Editing a minibinder against an FG-GAP repeat protein

The target, an FG-GAP repeat protein from Synergistales: MRRPRIWLQAARLSVLVGLFLNGLAYRVWAAPVSSLIERFQECVPDREILLTLAGDCNADGIEDLVVMYRENENENRMVAVYSSNGNFLVSEWTRAPLENYRMQWRDIDERPPVELLVSGQKGIHIGFAVFRFVEGKWISLFGEGMEDCC

The starting minibinder: QERYFEMDGERFSEEELRERVEERFPDLDPEELEITVRLFAHILEDAEETYRELSESGTLSAIKSEDGYLFSSDVSPFVESMMEIFKKQRQ

This is the structural model for those sequences.
Amino acid sequence: MRRPRIWLQAARLSVLVGLFLNGLAYRVWAAPVSSLIERFQECVPDREILLTLAGDCNADGIEDLVVMYRENENENRMVAVYSSNGNFLVSEWTRAPLENYRMQWRDIDERPPVELLVSGQKGIHIGFAVFRFVEGKWISLFGEGMEDCC
Amino acid sequence: QERYFEMDGERFSEEELRERVEERFPDLDPEELEITVRLFAHILEDAEETYRELSESGTLSAIKSEDGYLFSSDVSPFVESMMEIFKKQRQ
């Protein structure tokens, strides 16, 4: 006869190993958004986060986080928390729209990395901008209305 | 189902968008034209939501030109940047 205690220990070990491996796989493949937000807050403390957008902004296969935040009552900014050489870094900032702001990944050229479409307004002035992330910077590829909105 | 763009009560297809882009930027070769059409298609999809919100609020003048469209900006820097990427990916 098989001992029930041995069978229960094998079943419990299999479940624990499965849970552990799933946790490891998750941590290896992607940092949780809360970890990326913590990285942002370490580098850019005491700012109100307005909007976040997860995605692979530098096409390295590791999920990054775009963070738009309030610098002061008249200025919003955005950065990426992006992977580089096994670490997450905070990019140079660029100016972001003040009101009704949105960020969307848009694959305009059907090639990685995807482009970031940022839109928003300041009063009646609406703007649209297309960015590409290059070497820790947001490079503006196109802008319409951005001088007055943002 | 065919994709349409709507702005200020005007509805047009991607083919009509291409015609307008060709009219506005006549010097684009076929590859440059297609990526510019994709640029404006993505912008118009985003603009439709903003435009609808402004229409509902009664503030409806923000992205129109006197000709009823938003294609006032120079696309040459965008086109140059995209063509550079194509060259690098083919090396």

The site lay on target strands bearing the hydrophobic Leu117, Ile126, Phe128, Val130 and Phe142, along with the charged Arg102, Arg106 and Glu144. Loops added Ile108, Glu110, Arg111 and Ile124. The binder met this surface mainly through helices 2 and 4. Below, residues numbered 100 or above are the target's, and the rest are the binder's.

All structures and binding outcomes here were computed, not measured. Each step edited the reference, meaning the best design so far, and was compared with it.

Step 1. Ser72→Ile replaced a loop serine that hydrogen-bonded to the target's Glu144. Predicted affinity fell, and the edit was dropped. Ile72 only grazed Phe142 and Glu144, and neighbouring Ser73 lost its hydrogen bond to the Gly143 backbone. The edit probably gave up polar bonds for too little packing.

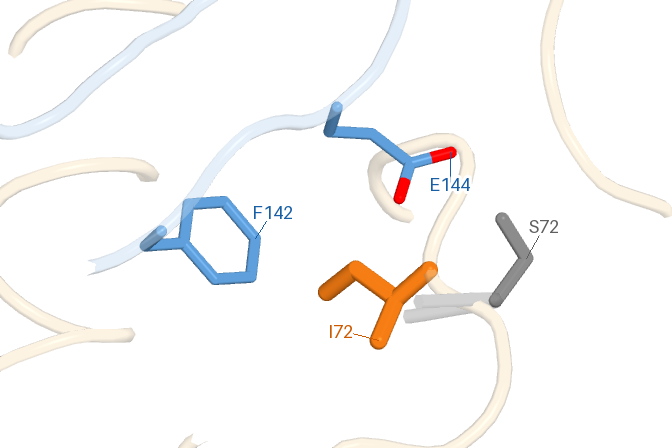
Ser72→Ile near Phe142 and Glu144, with the old side chain gray, the new one orange and target residues blue. These views use one predicted model apiece and draw its polar contacts as dashes; the description keeps to bonds found in a majority of the models.

Step 2. Thr50→Ile, in helix 2, changed a residue that hydrogen-bonded to Arg102 and rested against Ile126. The design ranked about level, so the reference stayed. Ile50 packed against Arg102, Ile126 and Phe128, perhaps offsetting the lost hydrogen bond.

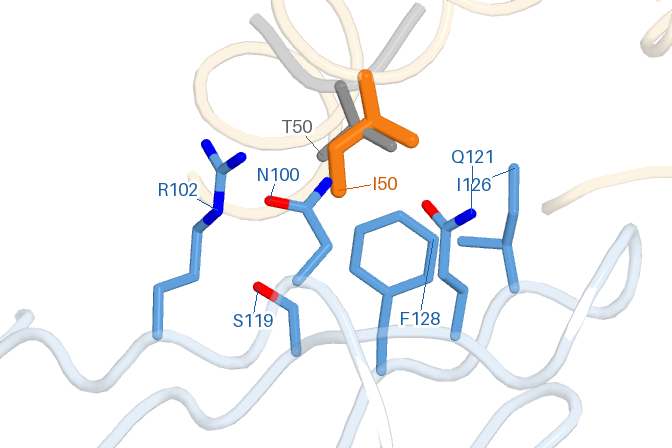
Thr50→Ile among the target's Arg102, Ile126 and Phe128.

Step 3. Glu53→Ile and Leu54→Val came together in helix 2, where Glu53 formed a salt bridge with Arg102 and Leu54 leaned on Ile126. Predicted binding was far weaker, and neither was kept. No reliable complex emerged. Losing an acid near the arginine or shortening the leucine could each have contributed.

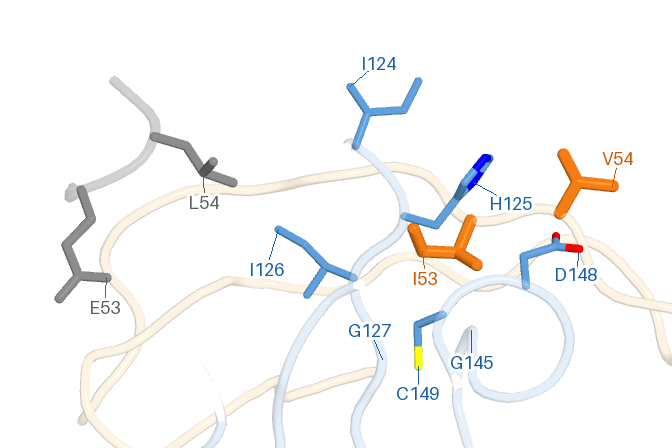
Glu53→Ile and Leu54→Val overlaid on the reference pose, near Ile124, His125 and Ile126.

Step 4. Glu53→Tyr altered the same partner of Arg102, while Ile85→Phe enlarged a helix 4 residue that brushed Asp109 and Arg132. Predicted affinity decreased sharply, and the reference stood. The binder's placement became uncertain. Lost charge or added aromatic bulk may have been responsible.

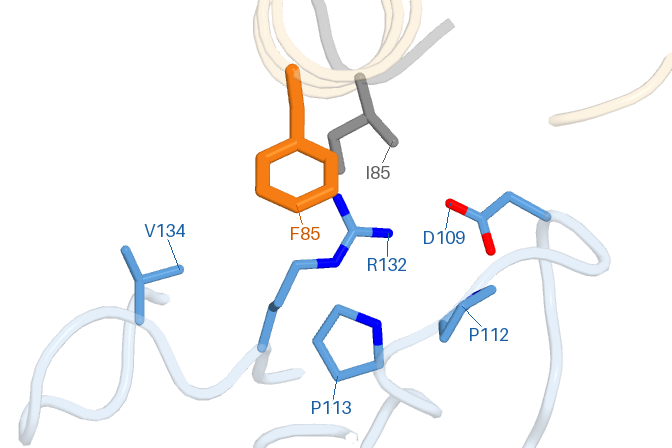
Ile85→Phe near the target's Asp109, Pro112 and Arg132.

Step 5. Thr50→Ile returned, again beside Arg102 and Ile126, with Ile85→Ala at the light contact with Asp109 and Arg132. The pair ranked far lower and was discarded. It gave no dependable pose. Since Ile50 alone had been neutral, suspicion fell on Ala85 or the combination in this background, though the contacts offered no explanation.

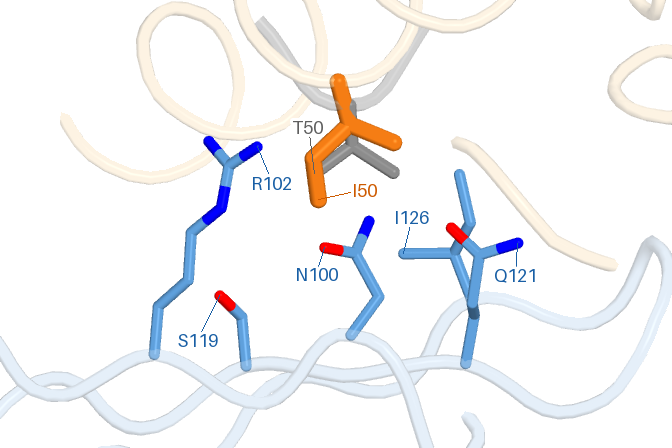
Thr50→Ile beside the target's Arg102, Gln121 and Ile126.

Step 6. This step combined Arg38→Tyr, Thr50→Asp, Ser73→Thr and Phe86→Arg. Arg38 had bridged to Glu110 and bonded to the Ile108 backbone, and Thr50 had bonded to Arg102. Ser73 had bonded to Gly143 and Glu144, while Phe86 lay against Asp109 and Arg111. Predicted affinity fell steeply, and none survived. With no credible pose and so much polar chemistry changed, no single edit could be blamed.

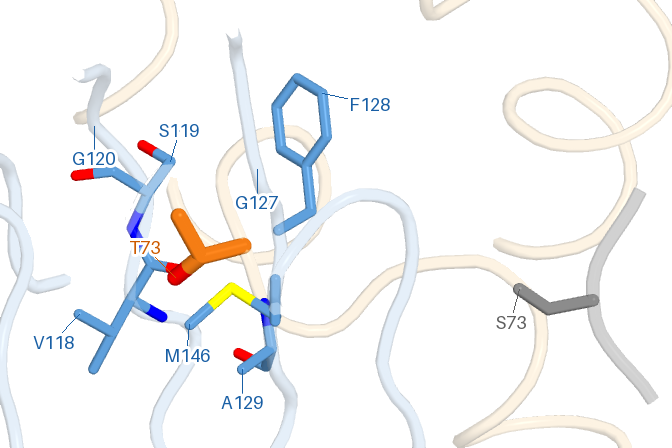
Ser73→Thr overlaid on the reference pose, near Ser119, Phe128 and Met146.

Step 7. Leu39→Phe changed a helix 2 residue nestled against Ile108 and Phe142, and Leu70→Trp changed a loop residue that skimmed Glu144. The result was much weaker predicted binding, leaving the reference unchanged. The complex could not be placed reliably. Either rigid ring may have crowded its surroundings.

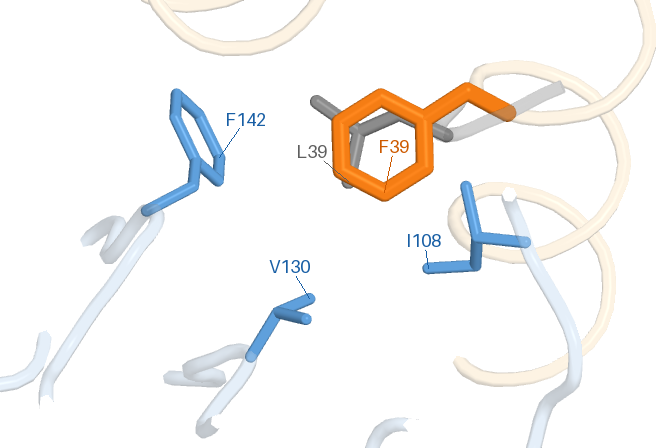
Leu39→Phe among the target's Ile108, Val130 and Phe142.

Step 8. Leu39→Val, Thr50→Ser, Glu53→Asp and Ile63→Ser each shortened a side chain. Leu39 had touched Ile108 and Phe142, Thr50 and Glu53 had engaged Arg102, and Thr50 and helix 3's Ile63 had covered Ile126. The design ranked far below the reference and was set aside. Its pose was unresolved. Together, the edits plausibly removed too much hydrophobic packing.

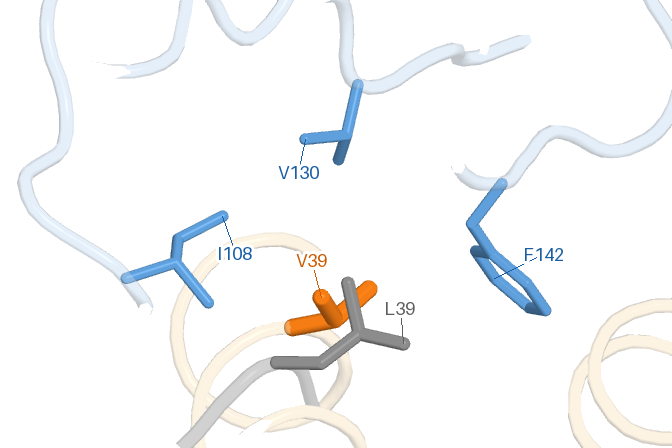
Leu39→Val facing the target's Ile108, Val130 and Phe142.

Step 9. Leu70→Lys put a positive charge where the leucine had made glancing contact with Glu144. Predicted affinity decreased, and the leucine stayed. No trustworthy pose showed lysine pairing with the acid. The contacts did not explain the loss, though Leu70 may have supported the binder's own fold.

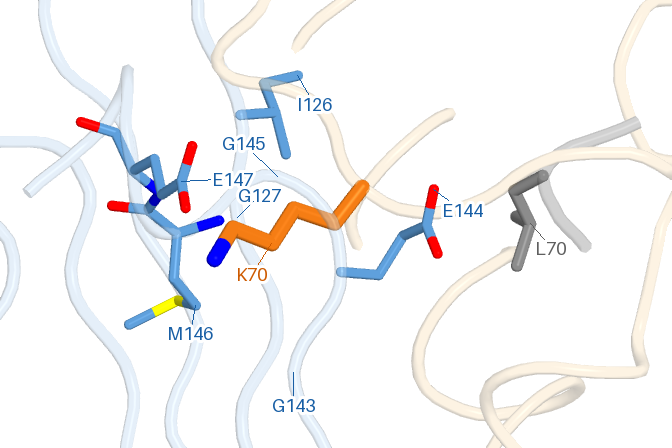
Leu70→Lys overlaid on the reference pose, near Gly143, Glu144 and Glu147.

Step 10. Asp46→Glu and Glu53→Asp exchanged acid lengths along helix 2. Both original residues bridged to Arg102, and Asp46 also bonded to Gln104 and Ser119 while lying on Leu117 and Phe128. Predicted affinity rose, making this the new reference. Glu46 bridged to Arg106 instead, keeping Gln104, Leu117 and Phe128. Asp53 had no stable partner, but Tyr51 now bonded to the Asn100 backbone. Glutamate's longer reach may have suited a spot between the arginines, although neither edit was tested alone.

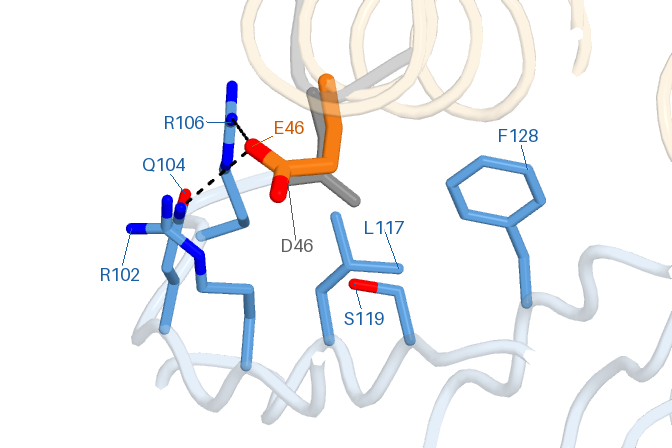
Asp46→Glu among the target's Arg102, Gln104, Arg106 and Phe128.

Step 11. Arg24→Glu reversed a charge in helix 1, at a position with no lasting target contact. Predicted binding was stronger, and the edit was carried forward. Glu24 also stayed clear of the target, but the pose shifted. Ile43 reached Val130 and Glu46 added a bridge to Arg102, while Ile35 left Ile108. The effect was presumably indirect, through overall charge or the binder's helix packing.

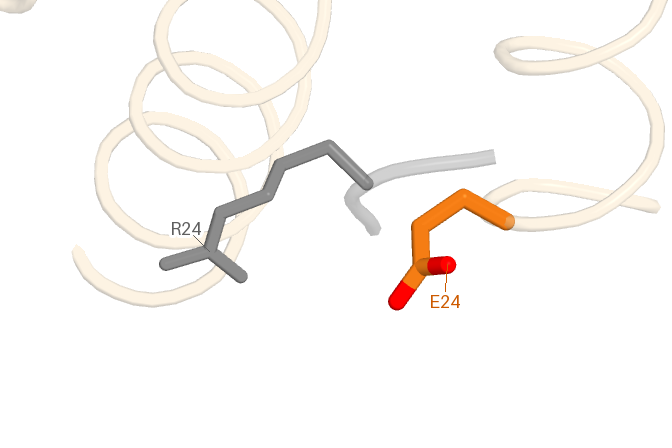
Arg24→Glu, with the earlier binder overlaid on the new pose and no target residue near enough to draw.

Step 12. Glu31→Asp shortened a helix 2 acid that now paired with Arg111. Predicted affinity was essentially unchanged, so Glu31 remained. Aspartate lost the bridge, while Arg38 gained a hydrogen bond to the Asp107 backbone and His42 gained one to Arg106. The bridge was probably minor, or these gains compensated.

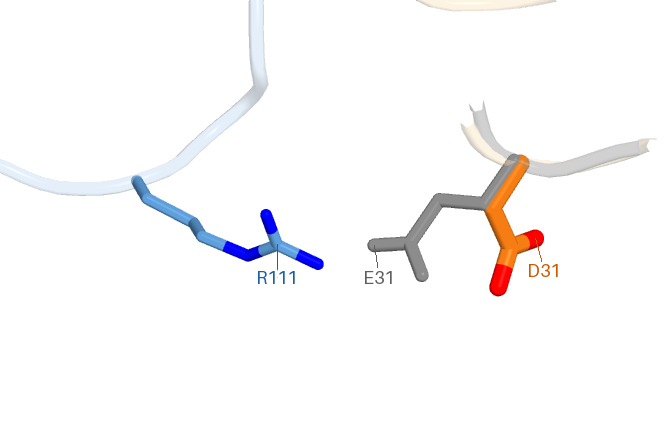
Glu31→Asp beside the target's Arg111.

Step 13. Glu46→Pro replaced the residue that bridged Arg102 and Arg106, bonded to Gln104 and Ser119, and packed against Leu117 and Phe128. Predicted affinity fell a long way, and the edit was rejected. No convincing complex remained. Proline has no carboxylate and no backbone NH, so it likely both erased the polar network and distorted helix 2.

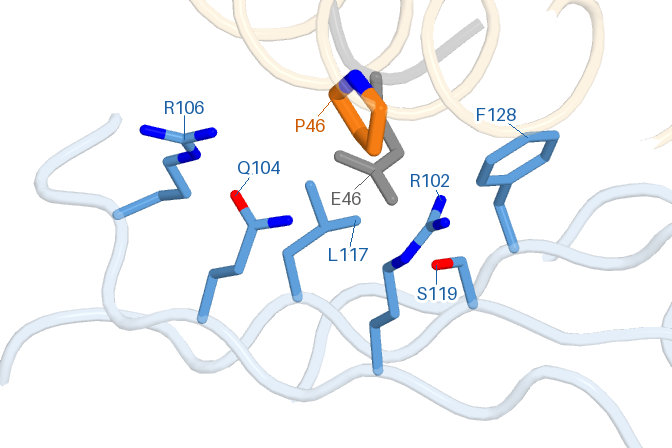
Glu46→Pro amid the target's Arg102, Gln104, Arg106 and Ser119.

Step 14. His42→Ala trimmed a helix 2 residue that bonded to Arg106 and touched Ile108. Alongside it, Ile63→Met changed a residue now resting on Ile124. The pair ranked higher and became the reference. Ala42 still touched Arg106, and Met63 spanned Ile124 and Ile126. Gln89 gained a bond to the Leu141 backbone, though Glu46 lost its Arg106 bridge. Methionine's reach or alanine's preference for helices could have helped, but their shares were unknown.

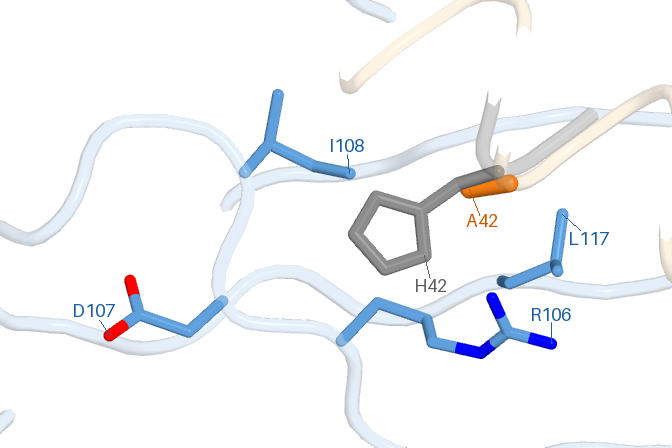
His42→Ala near the target's Arg106, Ile108 and Leu117.

Step 15. Ile85→Ala was tried alone, with Ile85 by now lying against Phe142 and Glu144. Predicted binding held about steady, and the reference was retained. Ala85 still touched Phe142, while Met82 picked up Glu144. Unlike in step 5, the smaller residue was tolerated, perhaps because helix 4 now sat differently on the target.

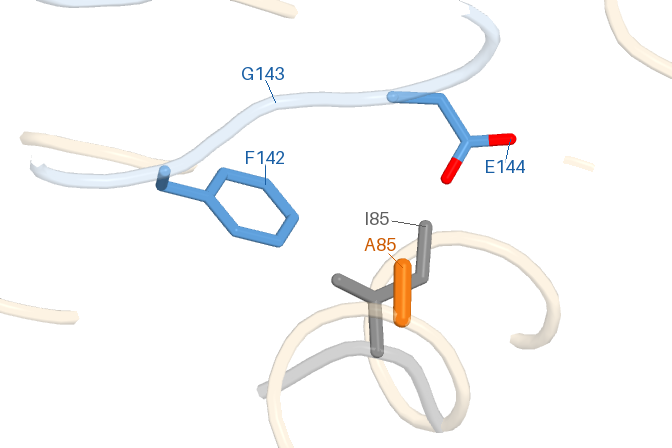
Ile85→Ala beside the target's Phe142, Gly143 and Glu144.

Step 16. Leu39→Met, Asp67→Ala, Ile85→Ala and Phe86→Leu were combined. Leu39 had packed against Val130 and Phe142, and Asp67 in helix 3 had grazed Ile124. Ile85 and Phe86 had both met Phe142, with Ile85 also touching Glu144. Predicted affinity increased, and all were kept. The new residues held the same partners, except that Ala85 left Glu144 to Met82. Tyr51 gained Ile126, while Phe71 lost Phe128. Flexible aliphatic side chains may have fitted better around Phe142, but no edit could be credited individually.

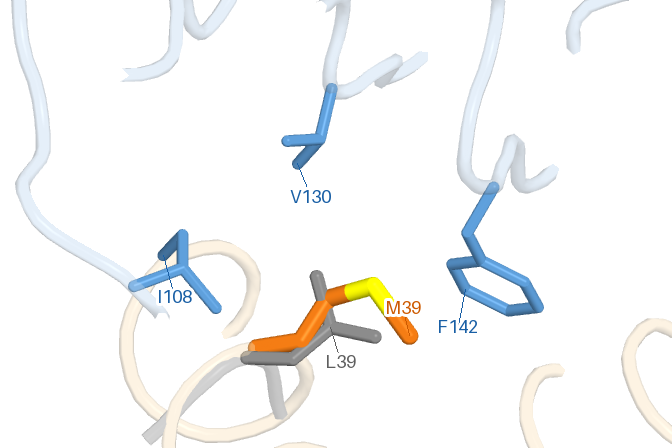
Leu39→Met among the target's Ile108, Val130 and Phe142.

That design was the best overall, ranking far above the start with a confidently modelled interface. It carried Arg24→Glu, Leu39→Met, His42→Ala, Asp46→Glu, Glu53→Asp, Ile63→Met, Asp67→Ala, Ile85→Ala and Phe86→Leu.

The final sequence: QERYFEMDGERFSEEELRERVEEEFPDLDPEELEITVRMFAAILEEAEETYRDLSESGTLSAMKSEAGYLFSSDVSPFVESMMEALKKQRQ

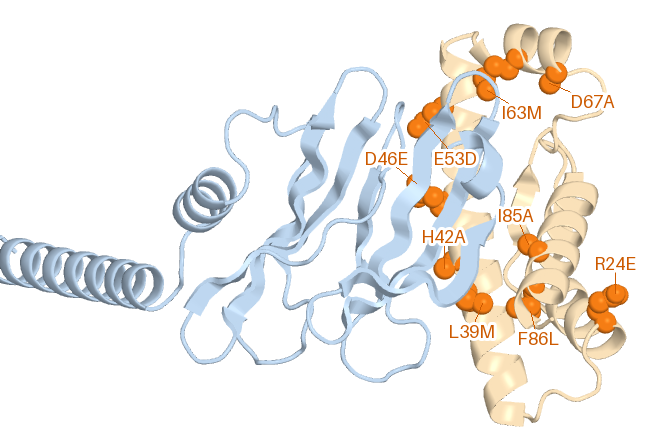
The final complex, with the target pale blue, the binder pale orange and side chains that differ from the start as orange spheres.

For this target, the predictions favored helix 2 acids facing the arginines. Glu46 was central, engaging Arg102, Gln104 and Ser119. In the final model, Asp53 also bridged to Arg102, Glu45 to Arg106 and Glu31 to Arg111, while the binder's Arg38 met Glu110. Away from the interface, glutamate was preferred over arginine at position 24.

They also favored hydrophobic cover for the strands. Met39, Phe40, Ile43, Met82, Ala85 and Leu86 surrounded Phe142, Ile43 and Phe78 met Phe128, and Met63 spanned Ile124 and Ile126. Alanine sufficed at positions 42 and 85 in the later designs.

The clearest things to avoid were proline at 46, lysine at 70 and isoleucine at 72. Phenylalanine or valine at 39 and uncharged bulk at 53 also appeared in designs with much weaker predicted binding, but only alongside other edits, so those warnings were less certain.